Designing an Antibody Against Ribonuclease VapC

The target is VapC from Hyphomicrobiales, a ribonuclease of a family known from bacterial toxin-antitoxin systems. The site spans helices and loops in its C-terminal half, mixing nonpolar side chains, arginines and exposed backbone. All structures and binding effects here are predicted by computer, not measured in a laboratory.

Target sequence: MTISILVDTNILIDLVAVKAEPAHREWSSRLLLDSAEAGRLVVNTVVWAEATQDYRDEARLRTVLSPLAIAEEDLPFAAAFPAGQAYRLYREREGKRDRTLPDFLIGAHALVAGHRLLTRDGRRYRTYFPALDVIDPESHP

Starting antibody Fv: VH: EVQLVESGGGLVQPGGSLRLSCAASGFTFSNYRMNWVRQAPGKGLEWVSWIFKSDGDPYYADSVKGRFTISRDNAKNSLSLQMNSLRDEDTAVYYCARMERLGGYIAMDVWGQGTTVTVSS VL: DIQMTQSPSSVSASVGDRVTITCRASQGILKYLAWYQQKPGKAPKFLIYAASSLASGVPSRFSGSGSGTDFTLTISSLQPEDFATYYCLQLFIASFTFGGGTKVEIK

A model of the two together, with the target as the first chain:
Amino acid sequence: MTISILVDTNILIDLVAVKAEPAHREWSSRLLLDSAEAGRLVVNTVVWAEATQDYRDEARLRTVLSPLAIAEEDLPFAAAFPAGQAYRLYREREGKRDRTLPDFLIGAHALVAGHRLLTRDGRRYRTYFPALDVIDPESHP
Amino acid sequence: EVQLVESGGGLVQPGGSLRLSCAASGFTFSNYRMNWVRQAPGKGLEWVSWIFKSDGDPYYADSVKGRFTISRDNAKNSLSLQMNSLRDEDTAVYYCARMERLGGYIAMDVWGQGTTVTVSS
Amino acid sequence: DIQMTQSPSSVSASVGDRVTITCRASQGILKYLAWYQQKPGKAPKFLIYAASSLASGVPSRFSGSGSGTDFTLTISSLQPEDFATYYCLQLFIASFTFGGGTKVEIK
């Protein structure tokens, strides 16, 4: 059975951004390559939108990422409800709005599609989606 | 043989404090999320809290938030529940339970036998 | 929070009977539901995960079904050791919630 891994925005940014912190780039690149060897990598529409806001040429981004053979997957409608519920609980518990709905859409997508989630910042995903299998620096230092 | 053994239950007055412990054996404790679940006399099960494998934000039921603190010591294979500002309604048998991942799902697959907390004036 | 409503609260049945227990979530929870069996004075025993998947060692007379909001646990032919209280548990988003329980007792 092929392992499928949804790649979070911060992983792509760590790989491609000129100003990425070296330790972040090193970790994200290693886990991304290890994940590509272990299974199928996926990005969704939300991740792509966020990654491209810092990367003006889409064709260049595709070229840089092409060796990883990342599959593009639409955000499923089934992710909307769990994302909205998680976001509501986040606002109620945290009392602030320093996170946006797109993050919860990414987590909810991975949850309903059965993907593992590769991210550098996994704490809130694990908190709000307890069944989600998160690959982050805590689980994979 | 996977085992969870709770301890630290007892009689305490309202407003008091008590610390529960759960000793784990027969598995790699640090690989598992853990839960506390309670059951008041003659009542159903009530989930209390869970904690991540090594570090991270715990999560609490609204009924205990702000009063209870879940923690773990992976070097000692120990789960703890610090209970402060205890109330009559906290009287229950307290279970620790291991959370297992089963494919893309989770469940509390292994339970201890429980420790009894009685909050009474 | 997600409320879990179990029905019936109790059922009287005889050995050999088919028993059906229902659990309803106050919102959709996909298949993030587990079932537990508890006998008096004992810890709960894990029966079913993912709404329908049997835990290791659970007899095949137990089955689960459902998705979304409506879930059932069925015991196809009740045995003496099955007289117990049964709980559903939702494990969907952030917090977990048990149903109120269903006591299966001898008729």
């Amino acid at each position: 059975m092929t392992i499928s891994i949804l790649v979070d925005t911060n992983i792509l940014i760590d790989l491609v951004a000129v100003k990425a912190e070296p330790a972040h780039r090193e970790w994200s690149s290693r886990l991304l390559l290890d994940s590509a060897e272990a299974g199928r990598l996926v990005v969704n529409t939300v991740v792509w939108a966020e990654a491209t806001q810092d990367y003006r040429d889409e064709a260049r981004l595709r070229t840089v990422l092409s060796p990883l053979a990342i599959a593009e997957e639409d955000l499923p409608f089934a992710a909307a409800f769990p994302a909205g519920q998680a976001y509501r609980l986040y606002r109620e518990r945290e009392g602030k709005r320093d996170r946006t709905l797109p993050d919860f859409l990414i987590g909810a997508h991975a949850l309903v599609a059965g993907h593992r989630l590769l991210t550098r910042d996994g704490r809130r995903y694990r908190t709000y989606f307890p069944a989600l299998d998160v690959i982050d620096p805590e689980s994979h230092p | 043989e996977v085992q969870l053994v709770e301890s630290g239950g007892g009689l305490v007055q309202p407003g008091g404090s008590l610390r529960l412990s759960c000793a784990a054996s027969g598995f790699t404790f640090s690989n598992y999320r853990m839960n506390w679940v309670r059951q008041a006399p003659g009542k159903g099960l009530e989930w209390v809290s869970w904690i991540f494998k090594s570090d991270g934000d715990p999560y609490y039921a609204d009924s205990v938030k702000g009063r209870f603190t879940i923690s773990r010591d992976n070097a000692k294979n120990s789960l703890s529940l610090q209970m402060n500002s205890l109330r009559d309604e906290d009287t229950a048998v307290y279970y620790c339970a291991r959370m297992e991942r089963l494919g893309g799902y989770i469940a509390m697959d292994v339970w201890g036998q429980g420790t009894t907390v009685t909050v009474s004036s | 929070d997600i409320q879990m409503t179990q029905s019936p609260s109790s059922v009287s049945a005889s050995v050999g009977d088919r028993v059906t227990i229902t659990c309803r979530a106050s919102q959709g929870i996909l298949k993030y539901l587990a079932w537990y069996q508890q006998k008096p004075g004992k810890a709960p025993k894990f029966l079913i995960y993912a709404a329908s998947s049997l835990a290791s060692g659970v007899p095949s007379r137990f089955s689960g079904s459902g998705s979304g909001t409506d879930f059932t646990l069925t015991i196809s032919s009740l045995q003496p050791e099955d007289f117990a209280t049964y709980y559903c548990l939702q494990l969907f988003i952030a917090s977990f919630t048990f149903g109120g329980g269903t006591k299966v007792e001898i008729k």

Numbering runs sequentially along each chain. Antibody residues are marked heavy or light, and each variant is compared with the baseline, the best design so far.

1. Is heavy F52Y likely to strengthen binding? Yes, that is the prediction, and it becomes the baseline. In CDR-H2, phenylalanine lies against target Arg126 and Thr127, while tyrosine keeps only Arg126. Heavy Arg33 also gains a hydrogen bond to that arginine's backbone, so the benefit may be indirect.

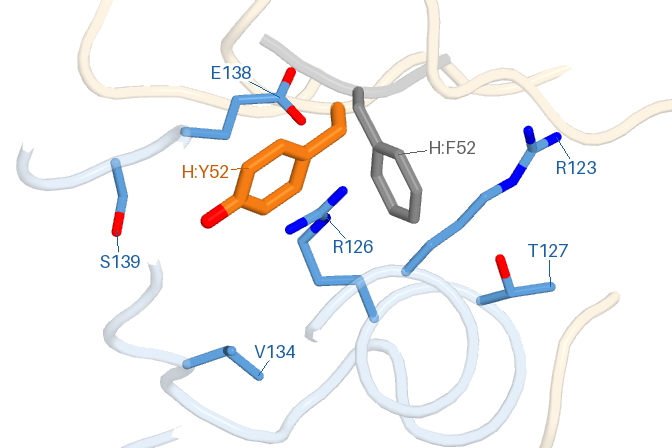
Heavy F52Y, with the old side chain gray, the new one orange, and target residues including Arg126 and Thr127 blue. Dashes in these pictures mark polar contacts in a single prediction; the text goes by what most predictions agree on, which may be fewer bonds.

2. Heavy Y52D and R101M with light L30K would impair recognition of the target. True? True, predicted recognition is severely impaired, with no reliable bound structure. The substitutions remove the ring resting on target Arg126 and the CDR-H3 arginine bonded to the backbone of target Ala131 and Leu132. Light Leu30 only grazes the target, but blame cannot be apportioned.

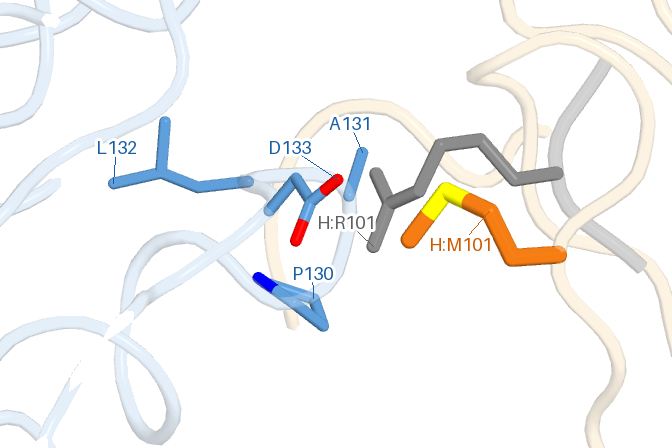
Heavy R101M beside target Ala131, Leu132 and Asp133.

3. Would the heavy I106T variant hurt the antibody's grip? Yes, modelled binding weakens. This CDR-H3 isoleucine covers target Pro130 and Ala131, whereas threonine reaches only Ala131. Losing nonpolar coverage seems to outweigh a new salt bridge between heavy Arg101 and target Asp133.

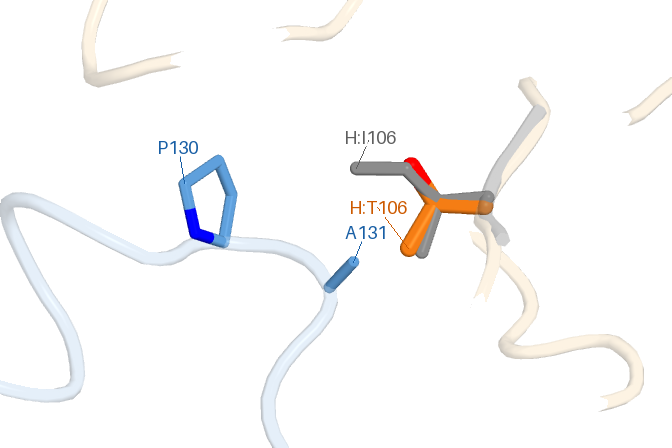
Heavy I106T with target Pro130 and Ala131.

4. Is heavy Y52T likely to improve binding? No, it is predicted to weaken it. Threonine loses tyrosine's contact with target Arg126, and heavy Asp57 loses its salt bridge to the same arginine. A broad ring probably supports that long side chain better than a short branch can.

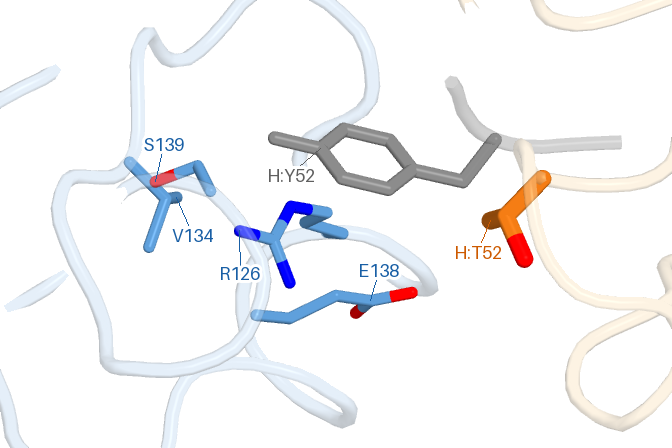
Heavy Y52T near target Arg126 and Glu138.

5. Heavy Y52N, G56V and D57S would impair recognition. True? True, computed recognition declines. Within CDR-H2, asparagine still touches target Arg126 and valine settles against target Arg123, but serine offers a hydrogen bond to Arg123 where aspartate forms salt bridges with both. Lost charge pairing is a plausible cause, though the missing ring may also matter.

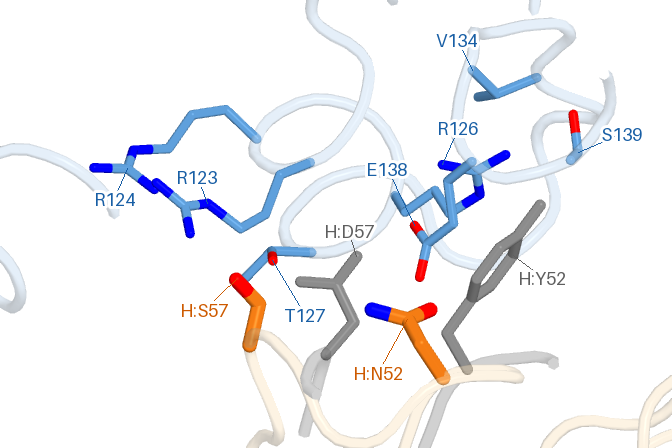
Heavy D57S and Y52N with target Arg123 and Arg126.

6. Would heavy S54T, R101I and I106Y together loosen the grip? Yes, predicted binding falls sharply, and the antibody cannot be placed with confidence. In the baseline, heavy Ser54 hydrogen-bonds to target Glu138. Threonine might preserve that, but isoleucine cannot reproduce heavy Arg101's bonds to the target backbone, and tyrosine may crowd target Pro130 and Ala131. Their separate effects are unresolved.

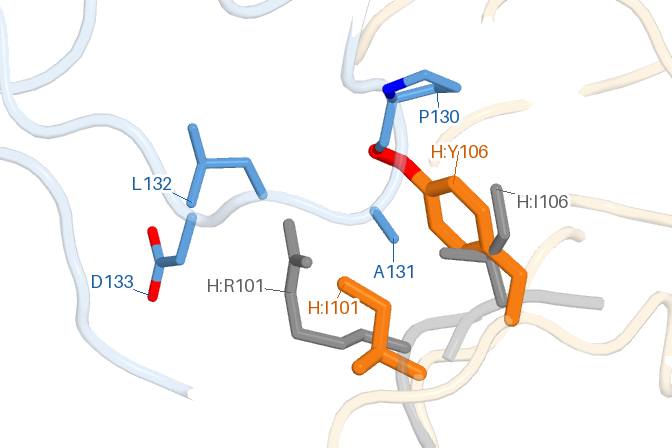
Heavy I106Y and R101I beside target Pro130 through Asp133.

7. Are heavy W50N and G104T with light Q27T and I93F likely to strengthen binding? No, it is expected to be far weaker. Heavy Asn50 gives up tryptophan's packing against target Thr127, while light Phe93 meets target Leu89 and Tyr128 instead of Pro82, Gln85 and Ala86. The new threonines change little. Hydrogen bonds from heavy Arg33 to target Arg126 and from light Ala94 to target Tyr128 disappear, suggesting that the combination unseats the antibody.

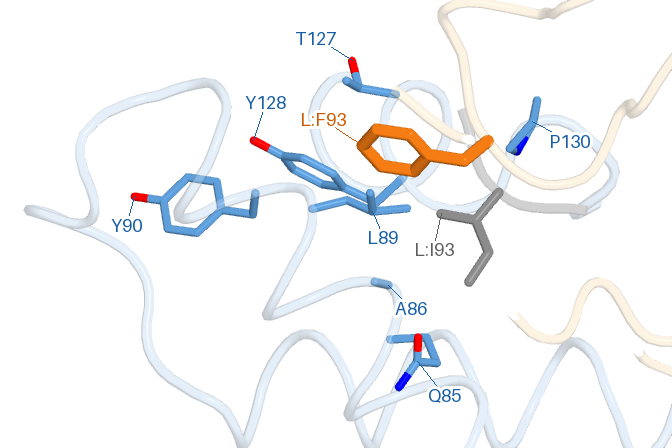
Light I93F among target Gln85, Ala86, Leu89 and Tyr128.

8. Light Y32V would impair recognition. True? True, and the predicted loss is large. This CDR-L1 tyrosine rests on target Leu111 and Ala131, but valine only brushes Ala131. Although neighbours gain some packing, heavy Arg33 loses contacts with target Arg126 and Pro130, and light Ala94 loses its backbone bond to target Tyr128. The ring may help position the wider interface.

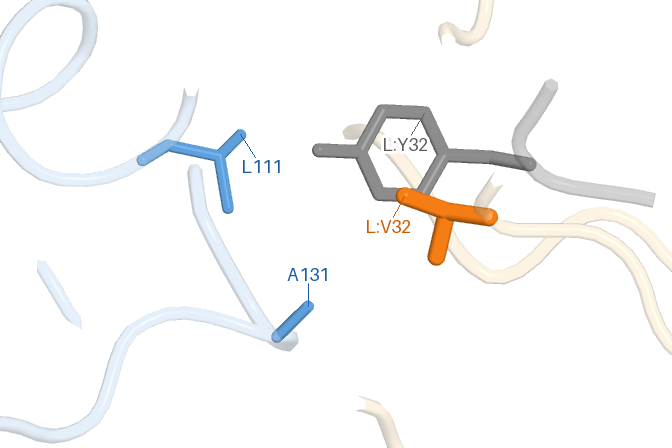
Light Y32V with target Leu111 and Ala131.

9. Would the heavy P58I variant hurt the grip? No, modelled binding holds about steady, and the baseline keeps proline. Neither residue makes a lasting target contact in this comparison, which may explain the tolerance at this CDR-H2 position.

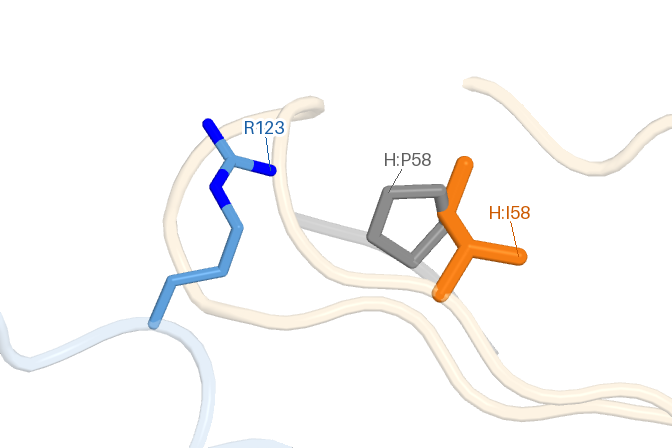
Heavy P58I with target Arg123.

10. Is heavy R33E likely to tighten binding? No, it is predicted to weaken it greatly. The CDR-H1 arginine hydrogen-bonds to the backbone of target Arg126 and Pro130. Glutamate makes no stable contact, and light Ala94 also releases target Tyr128. Despite the target's nearby positive charge, this spot apparently needs a donor for backbone carbonyls, a role glutamate cannot fill.

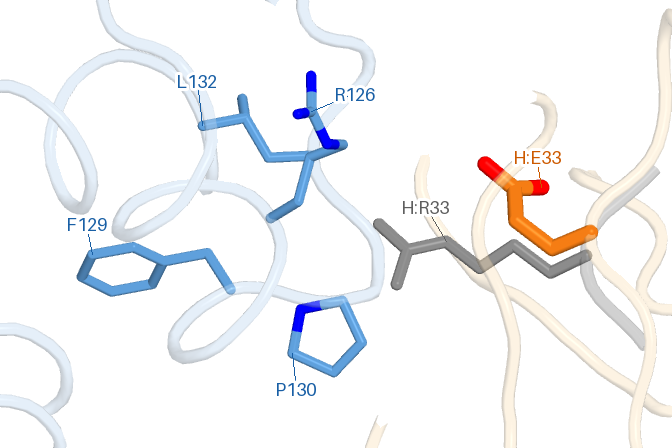
Heavy R33E near target Arg126 and Pro130.

11. Heavy W50Y and I106V with light I93V would impair recognition. True? True, computed recognition is much poorer, and no dependable binding arrangement emerges. Each substitution shrinks a packing residue: heavy Trp50 on target Thr127, heavy Ile106 on target Pro130 and Ala131, and light Ile93 on the helix carrying target Pro82. Even conservative trims may add up.

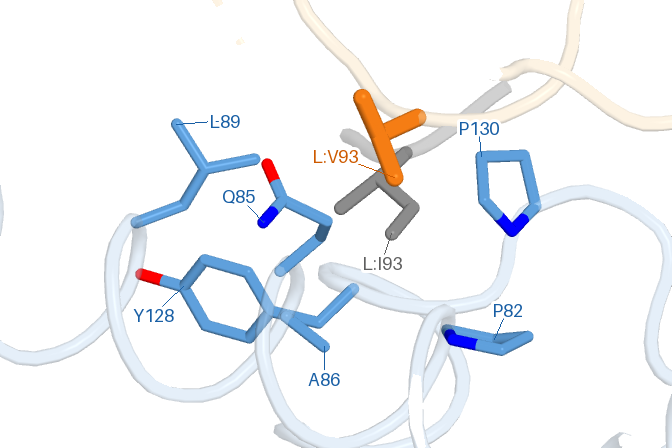
Light I93V beside target Pro82, Gln85 and Ala86.

12. Would heavy I106W weaken the antibody's hold? Yes, predicted binding drops steeply. The modelled complex is too uncertain to supply new contacts, but tryptophan is probably too bulky for isoleucine's place against target Pro130 and Ala131. Taken with the threonine result, this suggests a need for a medium-sized nonpolar residue.

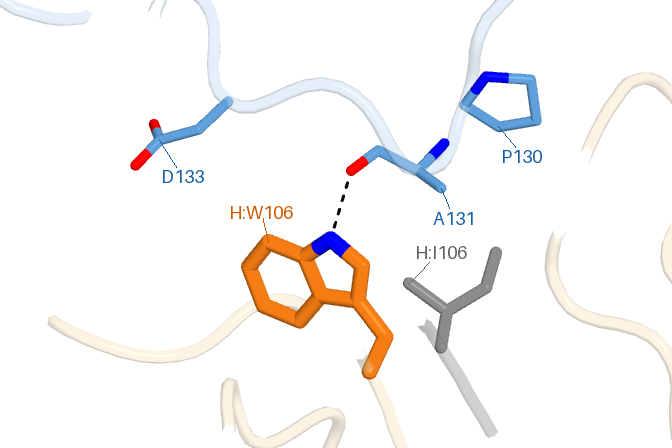
Heavy I106W with target Pro130, Ala131 and Asp133.

13. Is heavy L102F with light Y32H, I93L and A94S likely to strengthen binding? Yes, predicted binding improves, and all four join the baseline. In CDR-L3, leucine trades target Pro82 for Leu89 and Phe129, while serine bonds to the backbone of target Thr127 as well as Tyr128. These changes plausibly help, though none is tested alone. Heavy position 102 still lacks a stable target contact. Light His32 only skims the target, much as valine does, so its tolerance may reflect the retained ring or the accompanying substitutions.

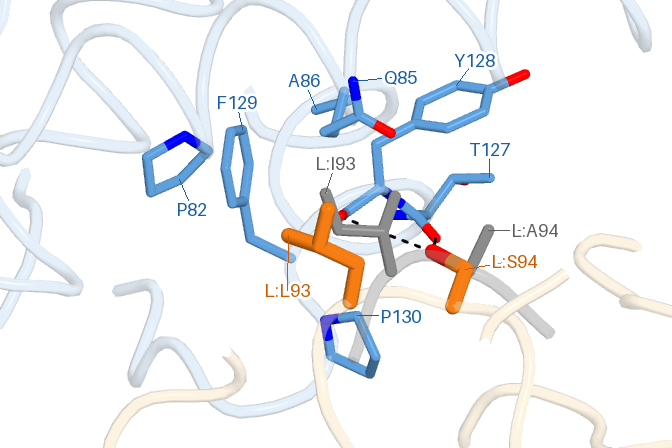
Light I93L and A94S with target Pro82, Thr127, Tyr128 and Phe129.

14. Heavy G104R with light L30Q and S95P would impair recognition. True? Not true; recognition is predicted to improve, and this variant becomes the baseline. The old glycine and leucine scarcely reach the target. Heavy Arg104 in CDR-H3 now hydrogen-bonds to the backbone of target Leu111 and Val112 and lies against Gly114, while light Gln30 in CDR-L1 bonds to the backbone of target Val112. Long donors probably suit the free carbonyls at this helix end. Light Pro95 makes no persistent contact, but could contribute through loop shape.

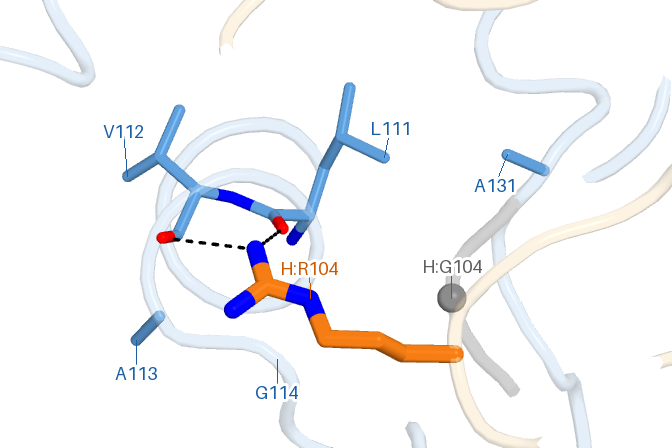
Heavy G104R beside target Leu111, Val112 and Gly114.

15. Would the light F96L variant hurt the grip? No, modelled binding improves, and the substitution is kept. Both side chains touch target Pro130 from CDR-L3, but with leucine, heavy Trp50 and Ile106 also close onto that proline. The smaller residue may let its neighbours fit more snugly.

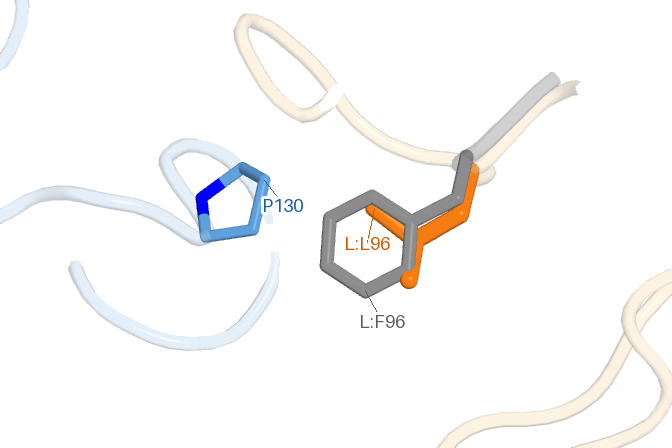
Light F96L with target Pro130.

The best design carries heavy F52Y, L102F and G104R with light L30Q, Y32H, I93L, A94S, S95P and F96L. It is predicted to bind far better than the starting antibody, with a confidently modelled interface.

Final sequence: VH: EVQLVESGGGLVQPGGSLRLSCAASGFTFSNYRMNWVRQAPGKGLEWVSWIYKSDGDPYYADSVKGRFTISRDNAKNSLSLQMNSLRDEDTAVYYCARMERFGRYIAMDVWGQGTTVTVSS VL: DIQMTQSPSSVSASVGDRVTITCRASQGIQKHLAWYQQKPGKAPKFLIYAASSLASGVPSRFSGSGSGTDFTLTISSLQPEDFATYYCLQLFLSPLTFGGGTKVEIK

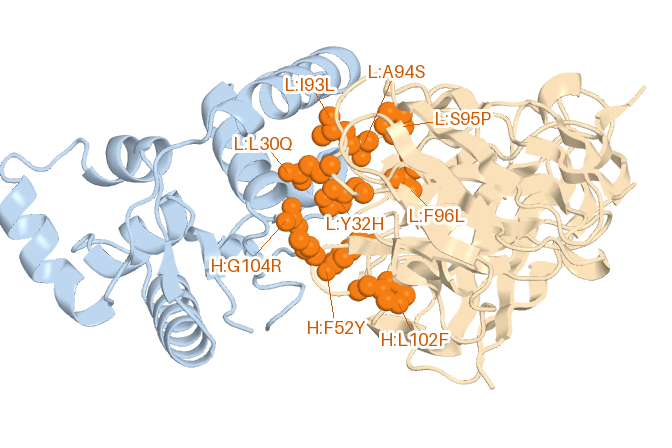
The final complex, with the target pale blue, the antibody pale orange and the substituted side chains as orange spheres.

The predictions favor closely fitted nonpolar packing around target Pro130, from heavy Trp50, heavy Ile106 and light Leu96, with light Leu93 against target Pro82 and Phe129. They also favor hydrogen-bond donors facing exposed target backbone: heavy Arg33, Arg101 and Arg104, and light Gln30 and Ser94. Of those donors, only heavy Arg33 is tested alone. Target Arg126 and Arg123 appear best served by tyrosine at heavy 52 and an acidic residue at heavy 57. The changes to avoid are reversing the charge at heavy 33, replacing the rings at heavy 52 or light 32 with short branched side chains, and putting a small polar or bulky aromatic residue at heavy 106.